The target is a DUF3304 domain-containing protein from Pseudomonas. Its modelled binding site is a set of strands and adjoining loops that mix hydrophobic and charged side chains.

Target sequence: MYLVITHWDIALPTVNVHYSKAGRDEFRYIWNVQDRIYKGGMLPGGGAMDNGVLFPDDEFFMEFSWWSNKGGRNHCISITPKWPNTDIYLDADGNIDMRKESGTDADRLKECQWDLAKP

Starting binder, a 124-residue nanobody: QVQLVESGGGSVQAGGSLRLSCAASGSISRFGTMAWFRQAPGKGREGVAVISDGTYYADAVKGRFTISQDNAKNTLYLQMNSLKPEDTAMYYCAANLNESPSRVAFYKEFYGYWGQGTQVTVSS

Computed backbone of the complex, before any changes:
Amino acid sequence: MYLVITHWDIALPTVNVHYSKAGRDEFRYIWNVQDRIYKGGMLPGGGAMDNGVLFPDDEFFMEFSWWSNKGGRNHCISITPKWPNTDIYLDADGNIDMRKESGTDADRLKECQWDLAKP
Amino acid sequence: QVQLVESGGGSVQAGGSLRLSCAASGSISRFGTMAWFRQAPGKGREGVAVISDGTYYADAVKGRFTISQDNAKNTLYLQMNSLKPEDTAMYYCAANLNESPSRVAFYKEFYGYWGQGTQVTVSS
């Protein structure tokens, strides 16, 4: 039984955030994947990784937010992972590199909803 | 190094009001985001109100609670009106240097500066 599962082992899709080597600051981050919160930090040339699910339904959500230790404005994106992986490249300032040649899967990204900030 | 200290907690009957204060040992104007969180016994710490580029509230307190700050006094406030027994909790002040335009500001993981808390008890 376990050998059959291993033979058909379809790795969970990965979501990879790549932070430029040219960066100057550490960015702290939060993943929120289906209301499970994970935190960490990214140094220049590093990044962050988490997993999607094999069979996402319409209620699946995954958000990634990051901010500098030196102040400013936090960043936040909502991600629709694709199999086998979704890649997001941040430039030296922590902005998403949206150019097609960057490798960023821009069609999988949206701005986070601010559902508590209604006028 | 900034320290945050809450005060103004206490016991009140349902329908009553309280005003919480959070005094900072340094300038609060350096924070891009400040917030109040609360934690009831046996539950997780949850966001209540956030002040950043505007003011934002959890649905459970909207219309009853008001967050504000006074930069001259280096103090964050939470005015709590029409209190209910379910508002009973330890209330915490929190801060981050960054502004937050998203619901991330309601996640405790966003905050690096915390007070020790002040107890609010609302009886029937």
């Amino acid at each position: 039984m376990y050998l059959v599962i291993t033979h058909w082992d379809i790795a969970l899709p990965t979501v990879n955030v790549h932070y430029s080597k040219a960066g100057r600051d550490e960015f702290r981050y939060i993943w929120n994947v289906q209301d499970r919160i994970y935190k960490g930090g990214m140094l220049p040339g590093g990044g962050a990784m988490d997993n999607g699910v094999l069979f996402p339904d319409d209620e699946f959500f995954m958000e990634f937010s990051w901010w500098s230790n030196k102040g400013g404005r936090n960043h936040c994106i909502s991600i629709t992972p694709k199999w086998p992986n979704t890649d997001i490249y941040l430039d030296a300032d922590g902005n998403i590199d949206m150019r097609k040649e960057s490798g960023t899967d821009a069609d999988r990204l949206k701005e986070c909803q601010w559902d508590l900030a209604k006028p | 190094q900034v320290q945050l200290v809450e005060s103004g907690g206490g016991s009140v009957q349902a329908g009553g009001s309280l005003r919480l204060s959070c005094a900072a040992s340094g300038s609060i104007s350096r924070f891009g985001t400040m917030a109040w969180f609360r934690q009831a016994p046996g539950k997780g710490r949850e966001g209540v109100a956030v002040i950043s580029d505007g003011t934002y509230y959890a649905d459970a307190v909207k219309g009853r609670f008001t967050i504000s700050q006074d930069n001259a006094k280096n103090t964050l406030y939470l005015q709590m009106n029409s209190l209910k027994p379910e508002d009973t909790a330890m209330y915490y002040c929190a801060a981050n240097l960054n502004e937050s335009p998203s619901r991330v500001a309601f996640y405790k993981e966003f905050y690096g500066y915390w007070g020790q808390g002040t107890q609010v008890t609302v009886s029937s």

All structures and binding changes here are computational predictions, not laboratory measurements. Numbering is sequential along each chain, not by an antibody scheme, and residues belong to the binder unless marked as the target's.

Initially, CDR3 supplies most of the interface. Asn98 and Glu99 hydrogen-bond to the loop around target Gly72, Arg103 pairs with target Glu63, and Val104, Tyr107, Glu109 and Phe110 cover the strands. Phe106 and Tyr56 of CDR2 meet target Trp114.

The mutant with arginine 30 to proline, proline 101 to isoleucine and glutamate 109 to leucine looks like a far worse predicted binder than the running best, the starting design. Pro101 originally rests on target Asn74 and Glu109 on target Ile30, Ile37 and Lys39, while Arg30 in CDR1 has no stable partner. The mutant cannot be placed reliably, so contacts do not reveal the cause.

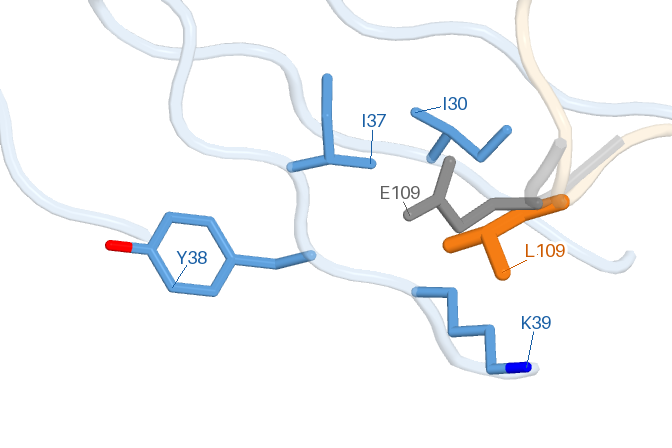
Glutamate 109 to leucine, overlaid on the earlier pose near target Ile30, Ile37 and Lys39, with the old side chain gray, the new orange and the target blue. In every panel, a dashed line is a polar contact in that particular model; only those that persist from model to model count as bonds in the text.

Tyrosine 57 to tryptophan, asparagine 96 to threonine and arginine 103 to lysine leave predicted binding about level with the running best, which is retained. Lys103 only grazes target Glu63, where arginine forms a salt bridge, and the other two positions remain peripheral. Keeping a positive charge nearby may soften the loss.

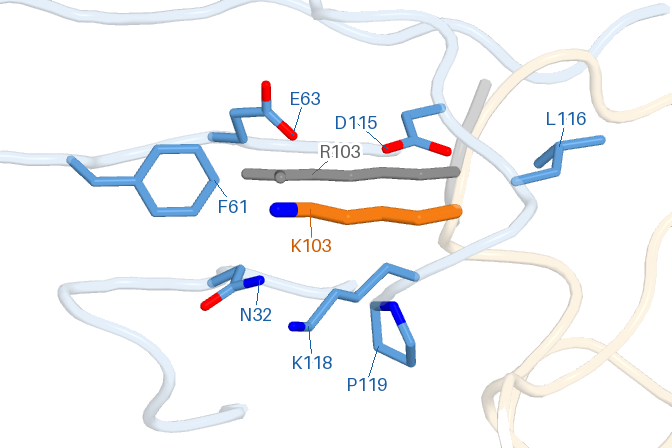
Arginine 103 to lysine, near target Phe61 and Glu63.

Carrying tyrosine 57 to leucine, asparagine 98 to arginine and tyrosine 107 to phenylalanine, the binder is predicted to be far weaker than the running best. No dependable pose emerges. Arginine may be too long to reproduce the hydrogen bonds from Asn98 to the backbone of target Ser68 and Gly72, and phenylalanine lacks a hydroxyl to offer target Asn32.

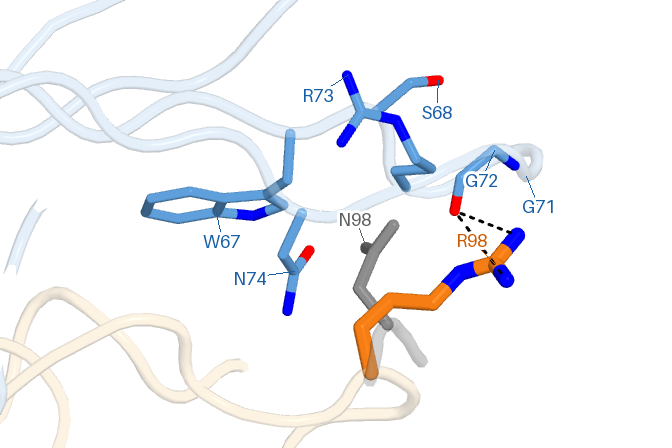
Asparagine 98 to arginine, near target Trp67, Ser68 and Gly72.

Tyrosine 56 to histidine, asparagine 96 to aspartate and valine 104 to phenylalanine are expected to make the binder looser than the running best. Phe104 touches more of the strands than valine does, but hydrogen bonds from Asn98 to target Ser68 and from Glu99 to target Asn74 disappear, suggesting that the ring displaces CDR3. His56 also loses target Ala117.

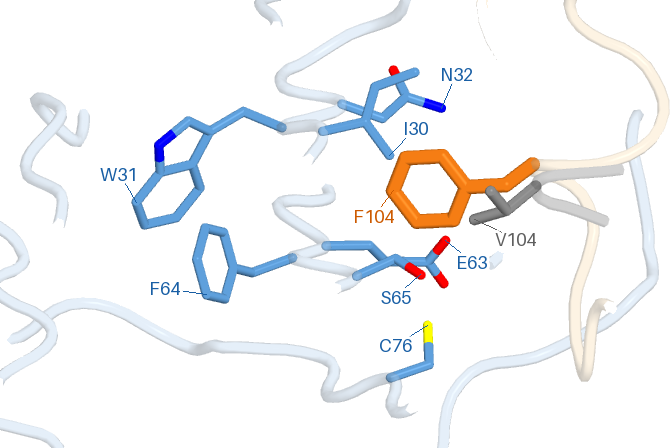
Valine 104 to phenylalanine, near target Ile30, Glu63 and Ser65.

With glutamate 99 to aspartate, valine 104 to glutamine and phenylalanine 106 to leucine, the complex is predicted to form less readily than with the running best. The shorter Asp99 loses the salt bridge to target Arg73, and Leu106 leaves target Trp114. Gln104 trades packing against target Ile30 for a hydrogen bond to target Glu63, apparently too little compensation.

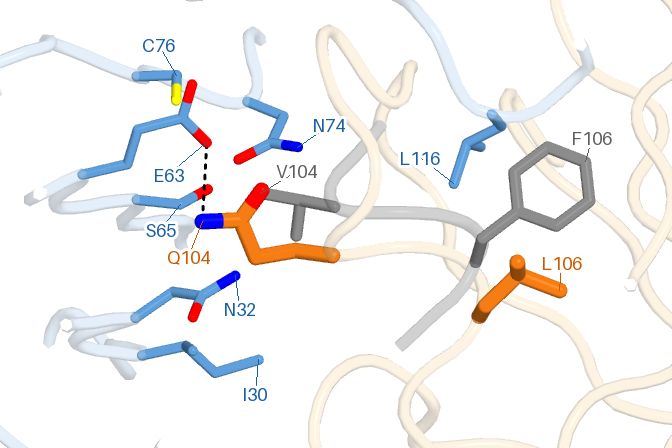
Valine 104 to glutamine and phenylalanine 106 to leucine, near target Glu63, Ser65 and Leu116.

The mutant with tyrosine 56 to lysine, proline 101 to phenylalanine and glutamate 109 to glycine looks far worse in prediction than the running best. Its placement is uncertain. Three packing residues change together, including the ring against target Trp114 and Ala117, so none can be singled out.

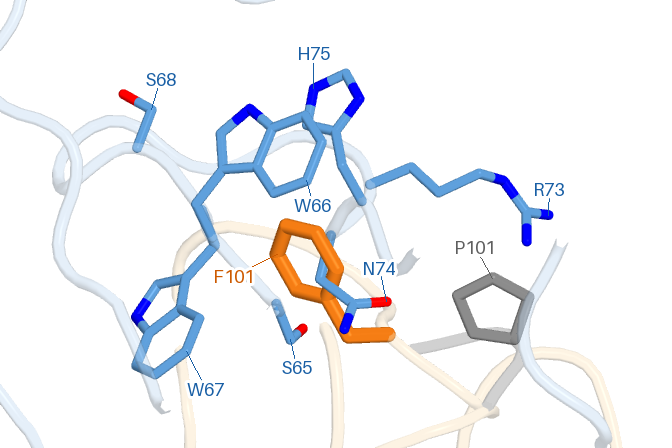
Proline 101 to phenylalanine, overlaid on the earlier pose near target Trp67, Arg73 and Asn74.

Serine 100 to alanine and alanine 105 to glycine bring computed binding down from the running best. Both original residues make only glancing contact. Ala100 gains packing against target Trp114, but Glu99 loses its backbone hydrogen bonds to target Gly72 and Asn74. These small residues may therefore influence the shape of CDR3.

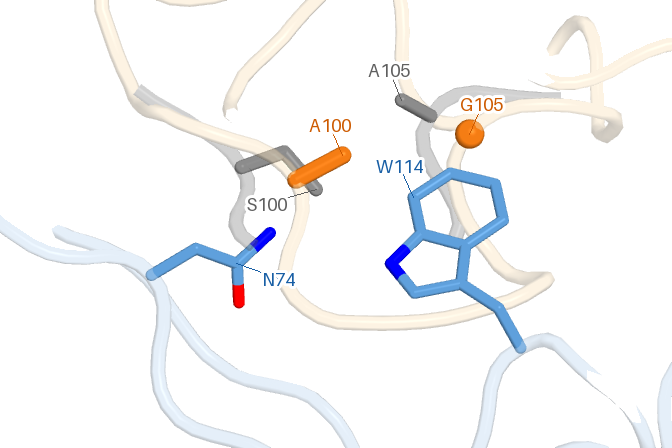
Serine 100 to alanine and alanine 105 to glycine, near target Asn74 and Trp114.

Carrying phenylalanine 106 to tryptophan, glutamate 109 to leucine and glycine 112 to aspartate, the binder is predicted to be stronger than the running best, and replaces it. Position 106 moves from target Trp114 to target Pro119 and hydrogen-bonds to the backbone of target Leu116, plausibly through the indole NH that phenylalanine lacks. Leu109 lies against target Lys39 and adds a backbone hydrogen bond to it. Where glycine had no lasting contact, Asp112 forms salt bridges with target Arg28 and Lys39. Any of the three may contribute.

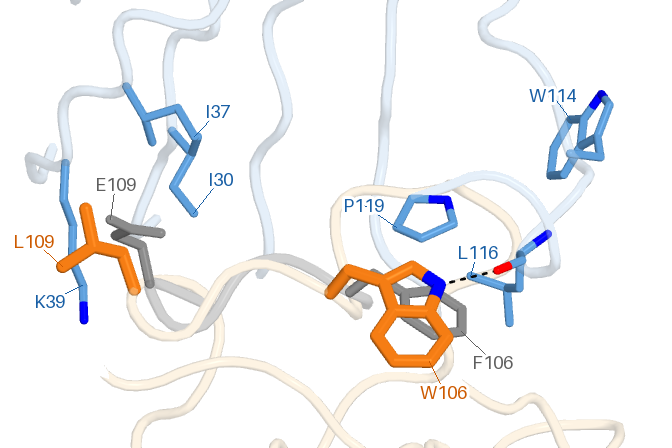
Glutamate 109 to leucine and phenylalanine 106 to tryptophan, near target Lys39, Leu116 and Pro119.

Leucine 97 to tyrosine, arginine 103 to valine and leucine 109 to tryptophan are expected to make the binder far looser than the running best. No convincing complex is found. Valine cannot pair with target Glu63 and, unlike the earlier lysine, removes the charge, while tryptophan may crowd target Lys39.

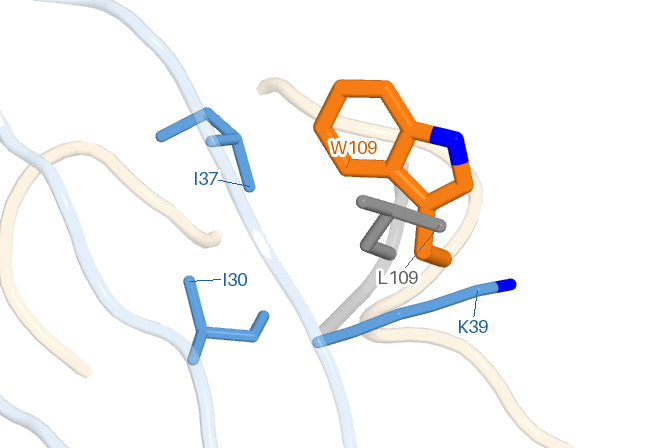
Leucine 109 to tryptophan, near target Ile30, Ile37 and Lys39.

With tyrosine 56 to arginine, leucine 97 to lysine and phenylalanine 110 to aspartate, the complex is predicted to form far less readily than with the running best. The pose is unresolved, but charged groups are plausibly poor replacements for Tyr56 against target Leu116 and Ala117, and for Phe110 against target Trp67.

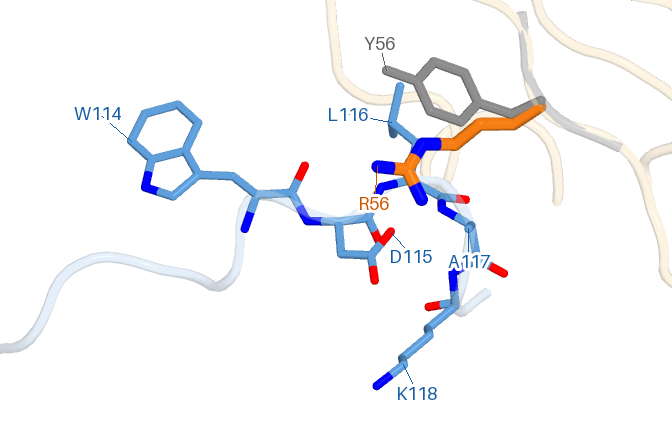
Tyrosine 56 to arginine, overlaid on the earlier pose near target Leu116 and Ala117.

The mutant with tyrosine 56 to phenylalanine, phenylalanine 110 to glycine and tyrosine 111 to histidine looks like a far worse predicted binder than the running best. It also lacks a reliable pose. Position 56 stays aromatic and Tyr111 has no persistent contact to lose, so removing the ring from target Trp67 is the leading, unproven explanation.

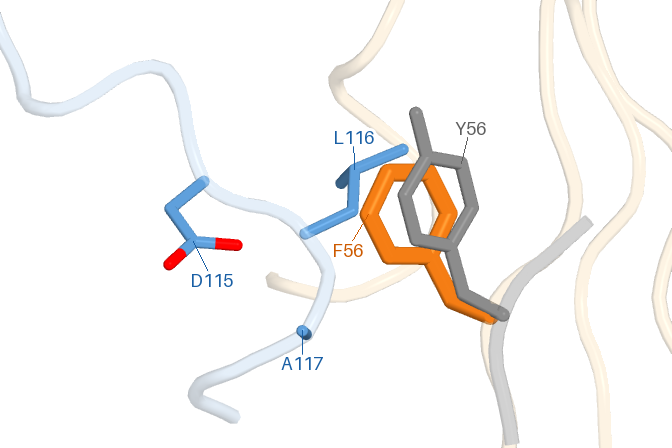
Tyrosine 56 to phenylalanine, overlaid on the earlier pose near target Leu116 and Ala117.

Asparagine 96 to aspartate, proline 101 to serine and aspartate 112 to glutamate send computed binding sharply down from the running best. The new contacts cannot be assigned. Serine may forfeit proline's packing against target Trp114, and the longer glutamate may fit poorly between target Arg28 and Lys39.

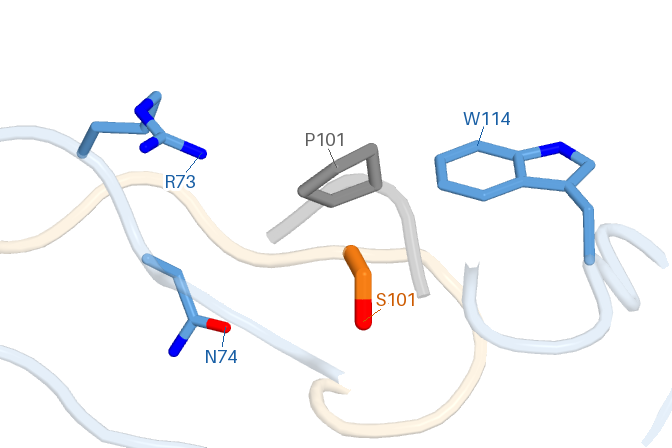
Proline 101 to serine, near target Arg73, Asn74 and Trp114.

Carrying asparagine 96 to glutamine and proline 101 to isoleucine, the binder is predicted to be stronger than the running best, and both substitutions are kept. Gln96, like asparagine, only brushes target Trp67. Ile101 retains target Trp114, adds packing against target Arg73 and makes a backbone hydrogen bond to target Asn74, perhaps using the amide NH that proline lacks. Glu99 also gains a salt bridge to target Arg73. With Ile101 and Leu109 both accepted, Pro30 becomes the main suspect in the first mutant, although the backgrounds differ.

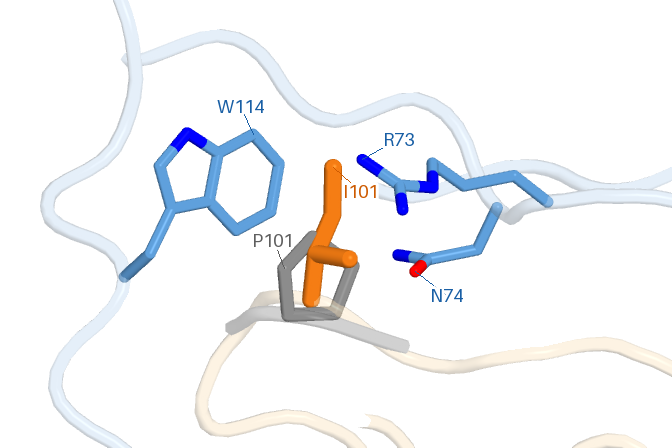
Proline 101 to isoleucine, near target Arg73, Asn74 and Trp114.

Glutamate 99 to asparagine, isoleucine 101 to leucine and tryptophan 106 to leucine are expected to make the binder looser than the running best. Asn99 keeps the backbone bonds but not the salt bridge to target Arg73, which Asp53 takes up. Leu101 loses target Trp114, and Leu106 loses target Leu116 and Pro119, so reduced contact with the target's C-terminal loop may be responsible.

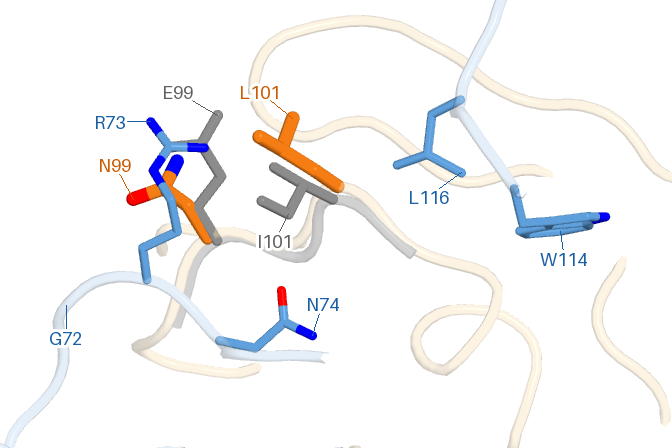
Isoleucine 101 to leucine and glutamate 99 to asparagine, near target Arg73, Asn74 and Trp114.

With tyrosine 57 to histidine, aspartate 59 to leucine and valine 104 to isoleucine, the complex is predicted to form more readily, and this mutant becomes the running best. Ile104 keeps target Ser65 and exchanges target Ile30 for target Trp67 and Asn74. One extra carbon may fill this space without the disturbance seen in the phenylalanine mutant. The two CDR2 positions scarcely reach the target, though indirect effects remain possible.

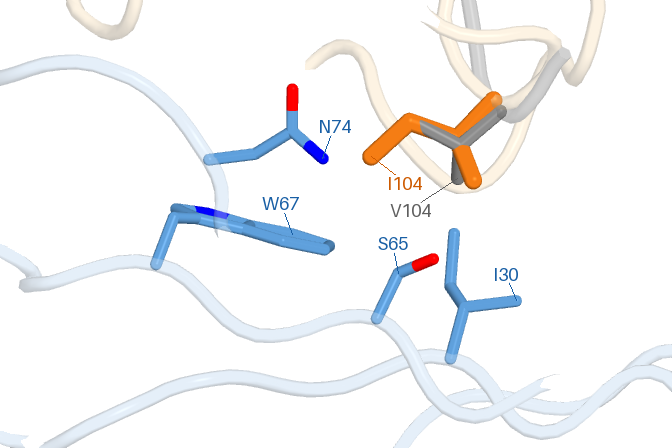
Valine 104 to isoleucine, near target Ser65, Trp67 and Asn74.

The mutant with histidine 57 to tyrosine, tryptophan 106 to phenylalanine and aspartate 112 to glutamate looks far worse in prediction than the running best. Phe106 still lies against target Leu116 and Pro119 but loses the hydrogen bond. Glu112 pairs with target Arg28 and no longer with target Lys39, while position 57 stays marginal. Such a large drop from conservative substitutions suggests that precise polar geometry matters.

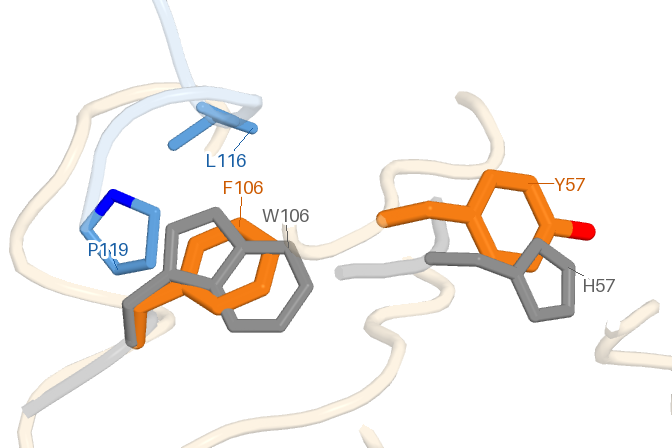
Tryptophan 106 to phenylalanine and histidine 57 to tyrosine, near target Leu116 and Pro119.

The best design overall carries His57, Leu59, Gln96, Ile101, Ile104, Trp106, Leu109 and Asp112, and is predicted to bind far better than the start.

Final sequence: QVQLVESGGGSVQAGGSLRLSCAASGSISRFGTMAWFRQAPGKGREGVAVISDGTYHALAVKGRFTISQDNAKNTLYLQMNSLKPEDTAMYYCAAQLNESISRIAWYKLFYDYWGQGTQVTVSS

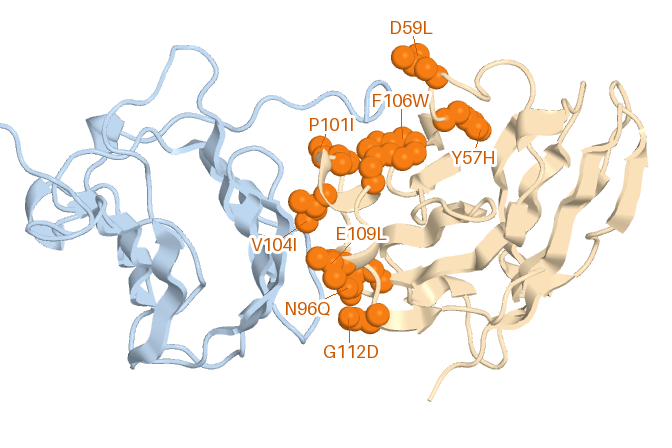
The final complex, with the target pale blue, the binder pale orange and side chains that differ from the start as orange spheres.

Against this target, the predictions favor a CDR3 that combines hydrophobic packing with well-placed polar groups, although no substitution is tested alone. Packing comes from isoleucines at 101 and 104, leucine at 109 beside target Ile37 and Lys39, and phenylalanine at 110 on target Trp67, supported by Tyr56 on target Leu116. Hydrogen bonds come from Asn98, Glu99, Ser100 and Ser102 along target Ser68 to Asn74, Trp106 at the backbone of target Leu116, and Tyr107 at target Asn32. Charges are matched by Glu99 with target Arg73, Arg103 with target Glu63, and Asp112 with target Arg28 and Lys39; lysine appears tolerable at 103.

The predictions disfavor mutants that place a long side chain at 98, shorten or neutralize Glu99, remove the charge at 103, put phenylalanine or glutamine at 104, shrink Trp106, strip the ring from 110, or lengthen Asp112 to glutamate.